The starting design is a 67-residue helical minibinder that lies against a bacterial protein with a MerR-type helix-turn-helix domain.

Target sequence: MQRIPEEVLDRIEREHAQGITSSDILELFAAHGIKFSEATLRKYVQLGLLPRSVRVGRKGKHQGSQGMYPATVVRQVQRIKEMMAQDYTIEEIQREFLFVRGDIEELERTMAKVFNALRDAAKDRRSETSGRAIAQDLASAESLARELVAKLALIEERLMAQARLTKQAASS

Starting binder sequence: SAELLADALEAMDPDFVAYLQRQMENGDPEYAGRIIEEYLEDAMRDLLEDWRRRARSGESPSRSRSR

Co-folded model of the target and the binder:
Amino acid sequence: MQRIPEEVLDRIEREHAQGITSSDILELFAAHGIKFSEATLRKYVQLGLLPRSVRVGRKGKHQGSQGMYPATVVRQVQRIKEMMAQDYTIEEIQREFLFVRGDIEELERTMAKVFNALRDAAKDRRSETSGRAIAQDLASAESLARELVAKLALIEERLMAQARLTKQAASS
Amino acid sequence: SAELLADALEAMDPDFVAYLQRQMENGDPEYAGRIIEEYLEDAMRDLLEDWRRRARSGESPSRSRSR
């Protein structure tokens, strides 16, 4: 089975942190000799195997209005094709993908934006009586946010691992 | 309409069709069969809607004859 290399998947996810269009997804698979059509992409979404696209981006620079997917969709499509080749049922594939990994990443980015804004505001008030307490509270909040993201990622990994173990036990 | 069917079939991925066929044989044939049917219908509907949109707006049709 042909695969997109892991380093390419990592690069796509970095370069398209704001999202990726259906056209770019299809072109990427075609460039690697993997047949994947827009009809199949939409069917995977309809079956609950992929998240829906959202309308993002600003008018002007990009031609037409296209839906944007989280860049992790590329990795998810490849995984779906692998699971289908191993004869997982659609229900089993649905349970494997909770569609929270991209949401966890977006949560992390959003919290970072909030922390940066609060840090900048605190810079303007360093000489005030409460300036030290604000800095301490901000540092504590950042530590809690990192722990939360780590725990959410761990929960997701455990749920995915349980799904695979159940399938292997049933087929042995 | 023969051209539409042929275009829709080209839009379908053979690995996904084969997967659905195996699901019909080994599991719930009614469910997998419905998915295949909907998949083809959706592909045909999309091509027809695109054709209608282009004909109404007077836009140039997309080329499909070159490499």

The structures described here are predictions, and every effect on binding is computed from those modelled complexes rather than measured.

The end of the binder's first helix and the stretch after it, from Glu10 to Pro14, run along target Lys35, Ser37 and Thr40. From the second helix, Phe16 rests against target Lys43, Tyr44 and Met84, and Tyr19 against target Met84, Tyr88 and Ile90. The third helix sets Tyr31 on target Ile90, Ile35 on target Lys43 and Leu47, and Tyr39 on target Ala39, Thr40 and Lys43. Binder Asp15, Arg22, Glu38 and Asp46 form salt bridges with target Lys81, Asp87, Lys43 and Arg42, respectively.

All mutations are in the binder, and each variant is compared with the baseline, the best design up to that point.

Problem: What happens when A32Y replaces a small alanine in the third helix with tyrosine?

Solution: The variant is a better predicted binder. Ala32 has no lasting contact with the target, whereas Tyr32 lies against target Ile90 and hydrogen-bonds to its backbone. Tyrosine suits such a spot because its ring can cover a nonpolar side chain while its hydroxyl pairs with a polar backbone group. These gains seem to outweigh the loss of packing between binder Arg22 and target Asp87. A32Y joins the baseline.

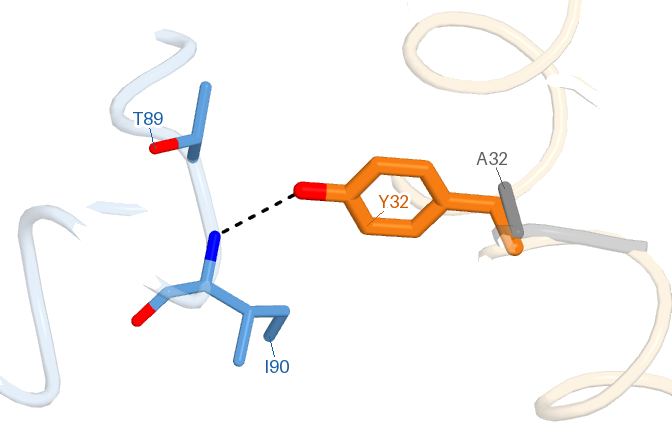
A32Y is shown with the old side chain in gray, the new one in orange, and target Thr89 and Ile90 in blue. These views use one predicted model apiece and draw its polar contacts as dashes; the text follows the consensus of the predictions, so the two can differ.

Problem: How does L47V, which puts a shorter, beta-branched side chain in the third helix, affect the design?

Solution: It is predicted to improve binding. Neither leucine nor valine at this binder position touches the target steadily, so the contacts do not explain the gain. An effect on how the binder's helices settle together is possible, but only a guess. The baseline now carries both A32Y and L47V.

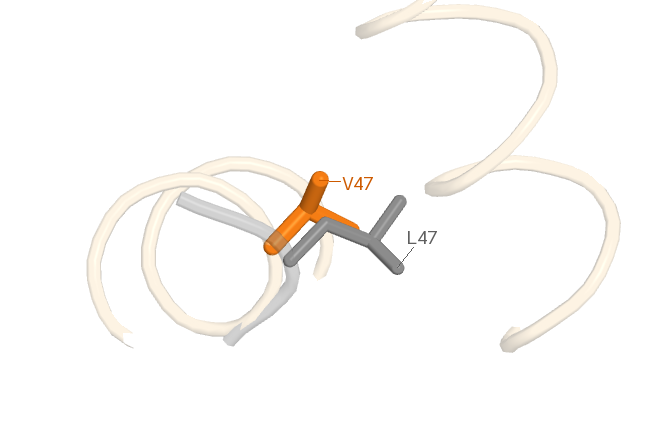
L47V is shown with no target residue close enough to draw.

Problem: A11Q places a longer, polar side chain at the end of the first helix. What follows?

Solution: Predicted binding stays about the same, and the baseline keeps alanine. Ala11 hydrogen-bonds to target Ser37 through its backbone, and Gln11 does likewise. The bond does not use the side chain, and the added amide finds no steady partner on the target.

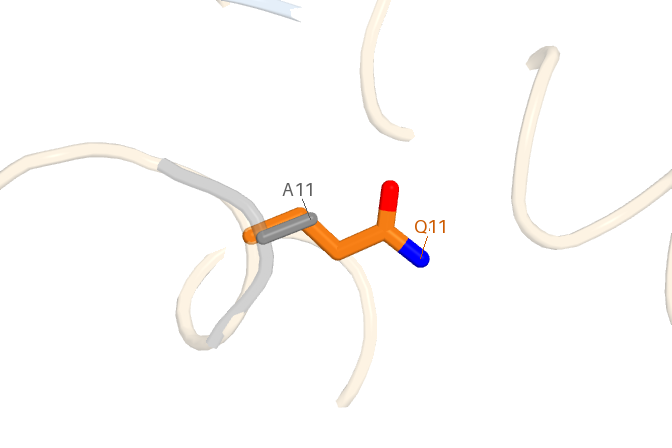
A11Q appears without any target residue in drawing range.

Problem: Does reversing a charge in the third helix with R45E matter?

Solution: It is expected neither to help nor to hurt, and is not kept. Although neighbouring binder Asp46 pairs with target Arg42, neither Arg45 nor Glu45 engages the target, so the position has no salt bridge to lose and gains none.

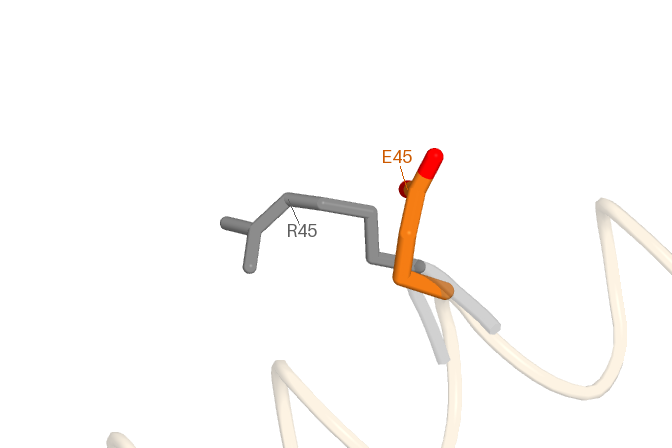
R45E is shown with no target residue near enough to include.

Problem: What is the effect of D15G, which removes an acidic side chain from the second helix?

Solution: Modelled binding is essentially unchanged, and Asp15 stays. Glycine gives up the salt bridge to target Lys81, but binder Asp13 takes over that partner. In turn, Asp13 loses its packing against target Phe36 and its hydrogen bonds to target Ser37. A nearby acid standing in for the missing one may explain why the mutation is tolerated.

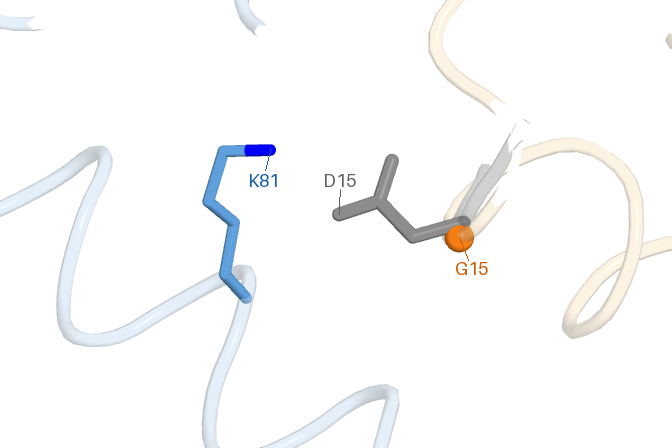
D15G is shown with target Lys81.

Problem: Q21M trades a polar amide in the second helix for a nonpolar thioether. How does the variant fare?

Solution: It is about as good a predicted binder as the baseline, which remains in place. Neither Gln21 nor Met21 makes a stable target contact, so the added hydrophobicity apparently has nothing on the target to cover.

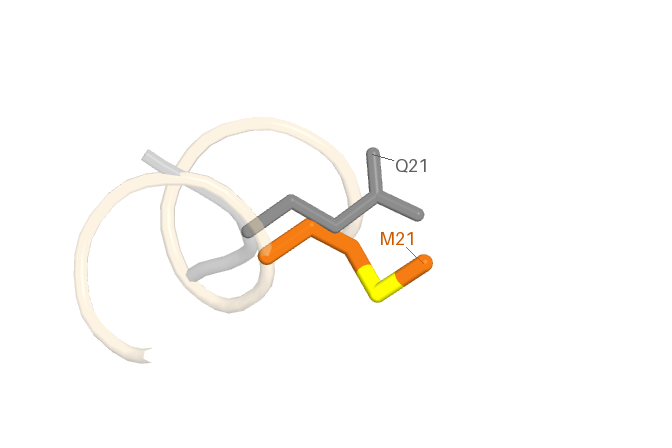
Q21M is pictured with no target residue close enough to appear.

Problem: What does F16M do by exchanging an aromatic ring in the second helix for a flexible chain?

Solution: It leaves predicted binding about level and is not adopted. In the baseline, Phe16 nestles among target Thr40, Lys43, Tyr44 and Met84, and Met16 still reaches the last three. Binder Ala11 loses its backbone bond to target Ser37, and binder Asp13 its packing against target Thr40. Methionine seems to supply enough nonpolar bulk, suggesting that this site does not strictly need a ring.

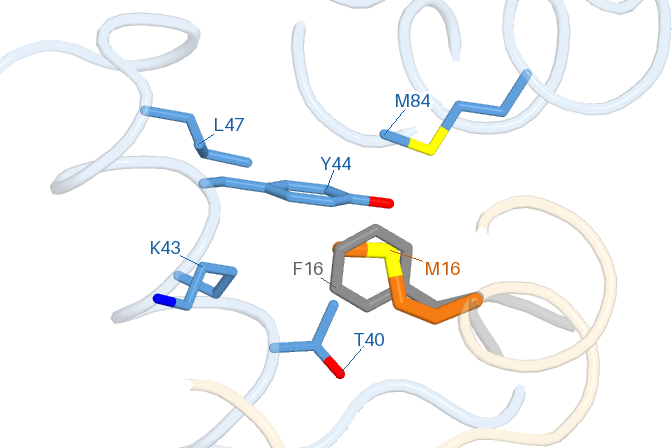
F16M is shown among target Thr40, Lys43, Tyr44, Leu47 and Met84.

Problem: Y39W enlarges an aromatic side chain in the third helix. What is the result?

Solution: The variant is a poorer predicted binder, so tyrosine is retained. In the baseline, binder Tyr39 lies against target Ala39 and Thr40 and hydrogen-bonds to the latter. Trp39 preserves these interactions and also reaches target Lys43, so the contacts alone do not account for the decline. The larger indole may fit less comfortably, and touching more residues need not mean a better interface.

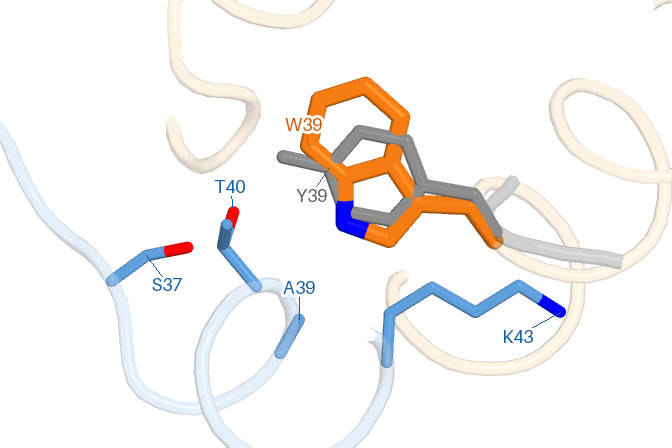
Y39W is shown beside target Ser37, Ala39, Thr40 and Lys43.

Problem: How does the design respond to P14E, which swaps proline for glutamate at the start of the second helix?

Solution: Computed binding hardly moves, and Pro14 is kept. Proline leans on target Lys35, while glutamate forms no steady contact despite its complementary charge. The backbone of binder Met12 gains a hydrogen bond to that lysine, which may offset the lost packing.

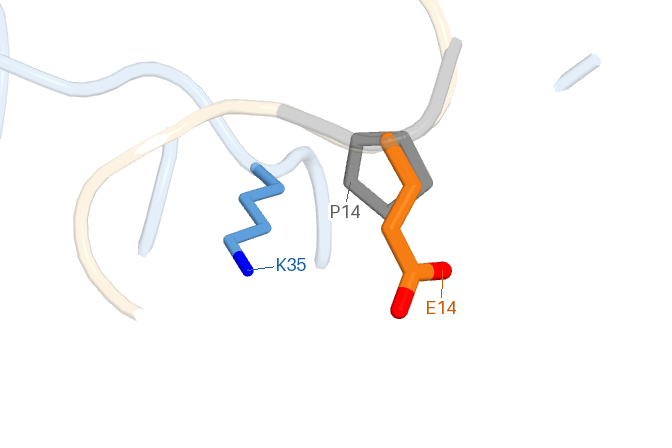
P14E is shown with target Lys35.

Problem: F16Y adds a hydroxyl to a ring in the second helix. What does that do?

Solution: It is predicted to impair binding, and the baseline keeps Phe16. Tyr16 touches the same target residues as phenylalanine: Thr40, Lys43, Tyr44 and Met84. Elsewhere, packing is lost between binder Asp13 and target Thr40, and between binder Tyr19 and target Ile90. Since methionine is tolerated here, a reasonable inference is that the site prefers a nonpolar occupant, and that making room for a hydroxyl disturbs the surrounding fit.

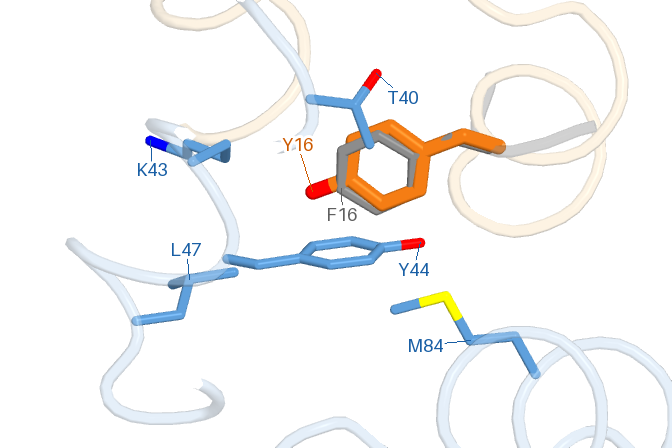
F16Y is shown among target Thr40, Lys43, Tyr44, Leu47 and Met84.

Problem: What comes of E59L, which replaces an acid with leucine in the loop near the binder's C-terminus?

Solution: No real change in binding is predicted, and the mutation is set aside. Neither Glu59 nor Leu59 holds a contact with the target, which probably explains why charge and hydrophobicity count for little here.

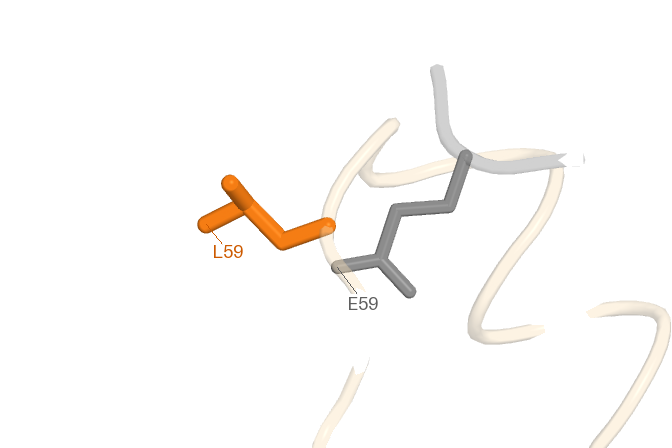
E59L is shown with the old binder overlaid on the new pose and no target residue close enough to draw.

Problem: Y39G removes an aromatic side chain from the third helix. How does this compare with the baseline?

Solution: It is expected to hurt binding and is not carried forward. The packing against target Ala39 and Thr40 disappears along with the hydrogen bond to Thr40, and Gly39 only grazes target Lys43. A new salt bridge from binder Asp13 to target Lys81 does not make up the difference. Glycine may also loosen the helix. Taken with the tryptophan variant, this suggests that the site favors tyrosine's particular size and shape.

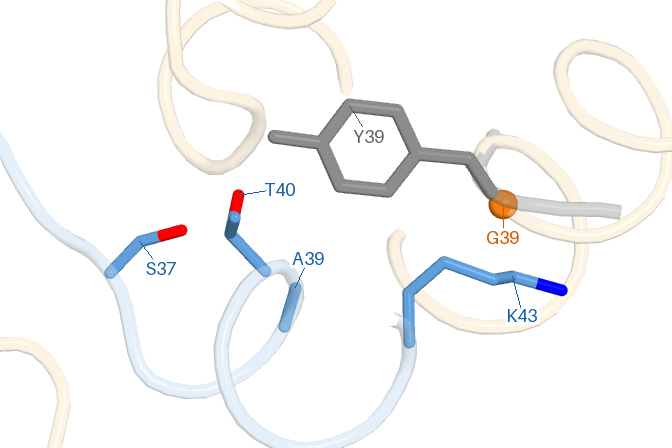
Y39G is shown beside target Ser37, Ala39, Thr40 and Lys43.

Problem: What happens with M12V, in the loop between the first two helices?

Solution: The variant is a comparable predicted binder, and Met12 stays. Methionine only brushes target Ser37, whereas Val12 makes a backbone hydrogen bond to target Lys35. Binder Asp42 also gains a salt bridge to target Arg42. Such polar contacts may add little because they replace interactions with water.

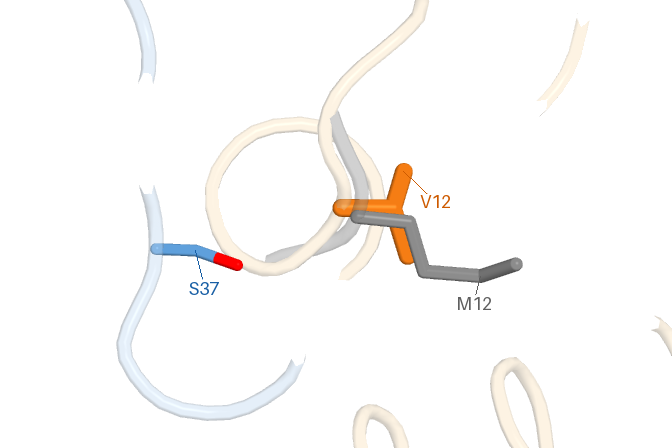
M12V is shown with target Ser37.

Problem: Y19V puts a small branched side chain in place of a tyrosine in the second helix. What is the outcome?

Solution: Predicted binding is about the same, so the baseline stands. Val19 retains the tyrosine's packing against target Met84 and Ile90, but loses contact with target Tyr88 and the hydrogen bonds to the backbones of Tyr88 and Ile90. Binder Asp15 now rests against target Met84 and Ala85, while binder Asp13 trades its contacts with target Phe36 and Ser37 for a salt bridge to Lys81. The retained nonpolar packing may be what matters most, or the rearranged contacts may compensate.

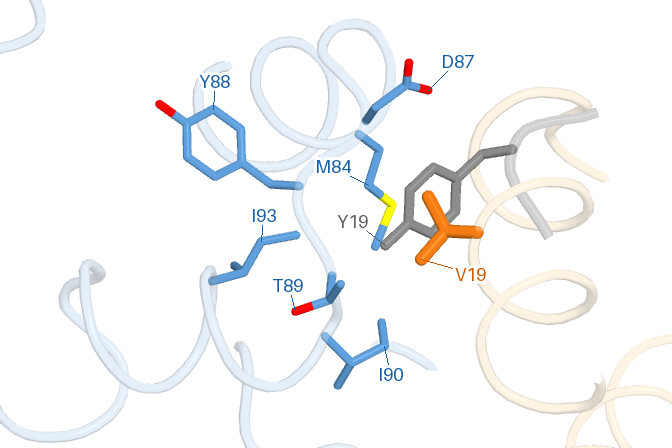
Y19V is shown with target Met84, Asp87, Tyr88, Thr89, Ile90 and Ile93.

Problem: Does P29A, which removes a proline ring early in the third helix, make a difference?

Solution: It is neutral for predicted binding and is not taken up. Neither Pro29 nor Ala29 has a persistent target contact, and any added backbone freedom seems to matter little to the interface.

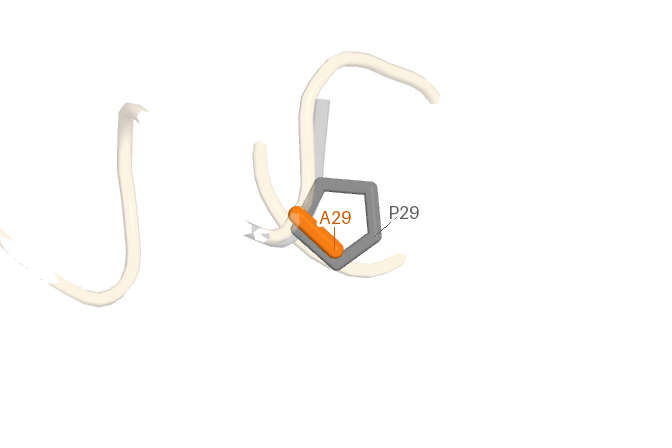
P29A appears with no target residue near enough to draw.

Problem: A11S adds a hydroxyl at the end of the first helix. How does the variant do?

Solution: Expected binding is much as before, and Ala11 remains. Its backbone hydrogen bond to target Ser37 gives way to a glancing contact from Ser11. Glutamine keeps this bond and serine loses it with much the same outcome, so the bond appears dispensable.

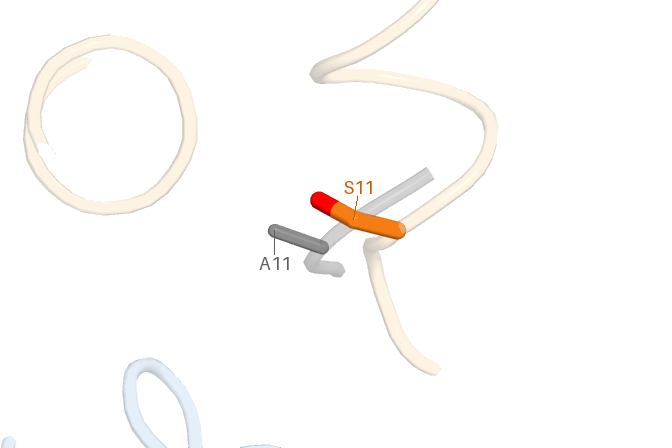
A11S is shown without any target residue in drawing range.

The best design overall is A32Y+L47V. It is a far better predicted binder than the starting design, and its interface is modelled with confidence.

Final binder sequence: SAELLADALEAMDPDFVAYLQRQMENGDPEYYGRIIEEYLEDAMRDVLEDWRRRARSGESPSRSRSR

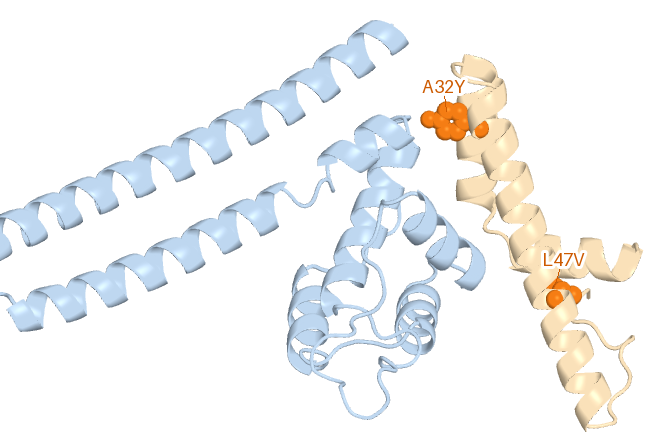
The final complex is shown with the target in pale blue, the binder in pale orange, and the side chains from A32Y+L47V as orange spheres.

The predictions favor a binder that covers this target's nonpolar surfaces with well-fitted side chains. Binder position 32 does better with tyrosine than alanine, apparently because it both covers target Ile90 and bonds to its backbone. Position 39 favors tyrosine over target Ala39 and Thr40. Position 16 favors a sizeable nonpolar residue, phenylalanine or methionine, against target Lys43, Tyr44 and Met84, while position 19 accepts tyrosine or valine against target Met84 and Ile90. Valine is preferred to leucine at binder position 47, for reasons the contacts do not reveal.

Packing by binder Tyr31 and Ile35, hydrogen bonds from Asp13, and salt bridges from Arg22, Glu38 and Asp46 also support the modelled interface, though no variant tests them directly. The mutations tried at binder positions 11, 12, 14 and 15 make little predicted difference, as do those at the noncontacting positions 21, 29, 45 and 59. The changes the predictions disfavor are adding a hydroxyl to the ring at position 16 and replacing Tyr39 with either bulky tryptophan or glycine.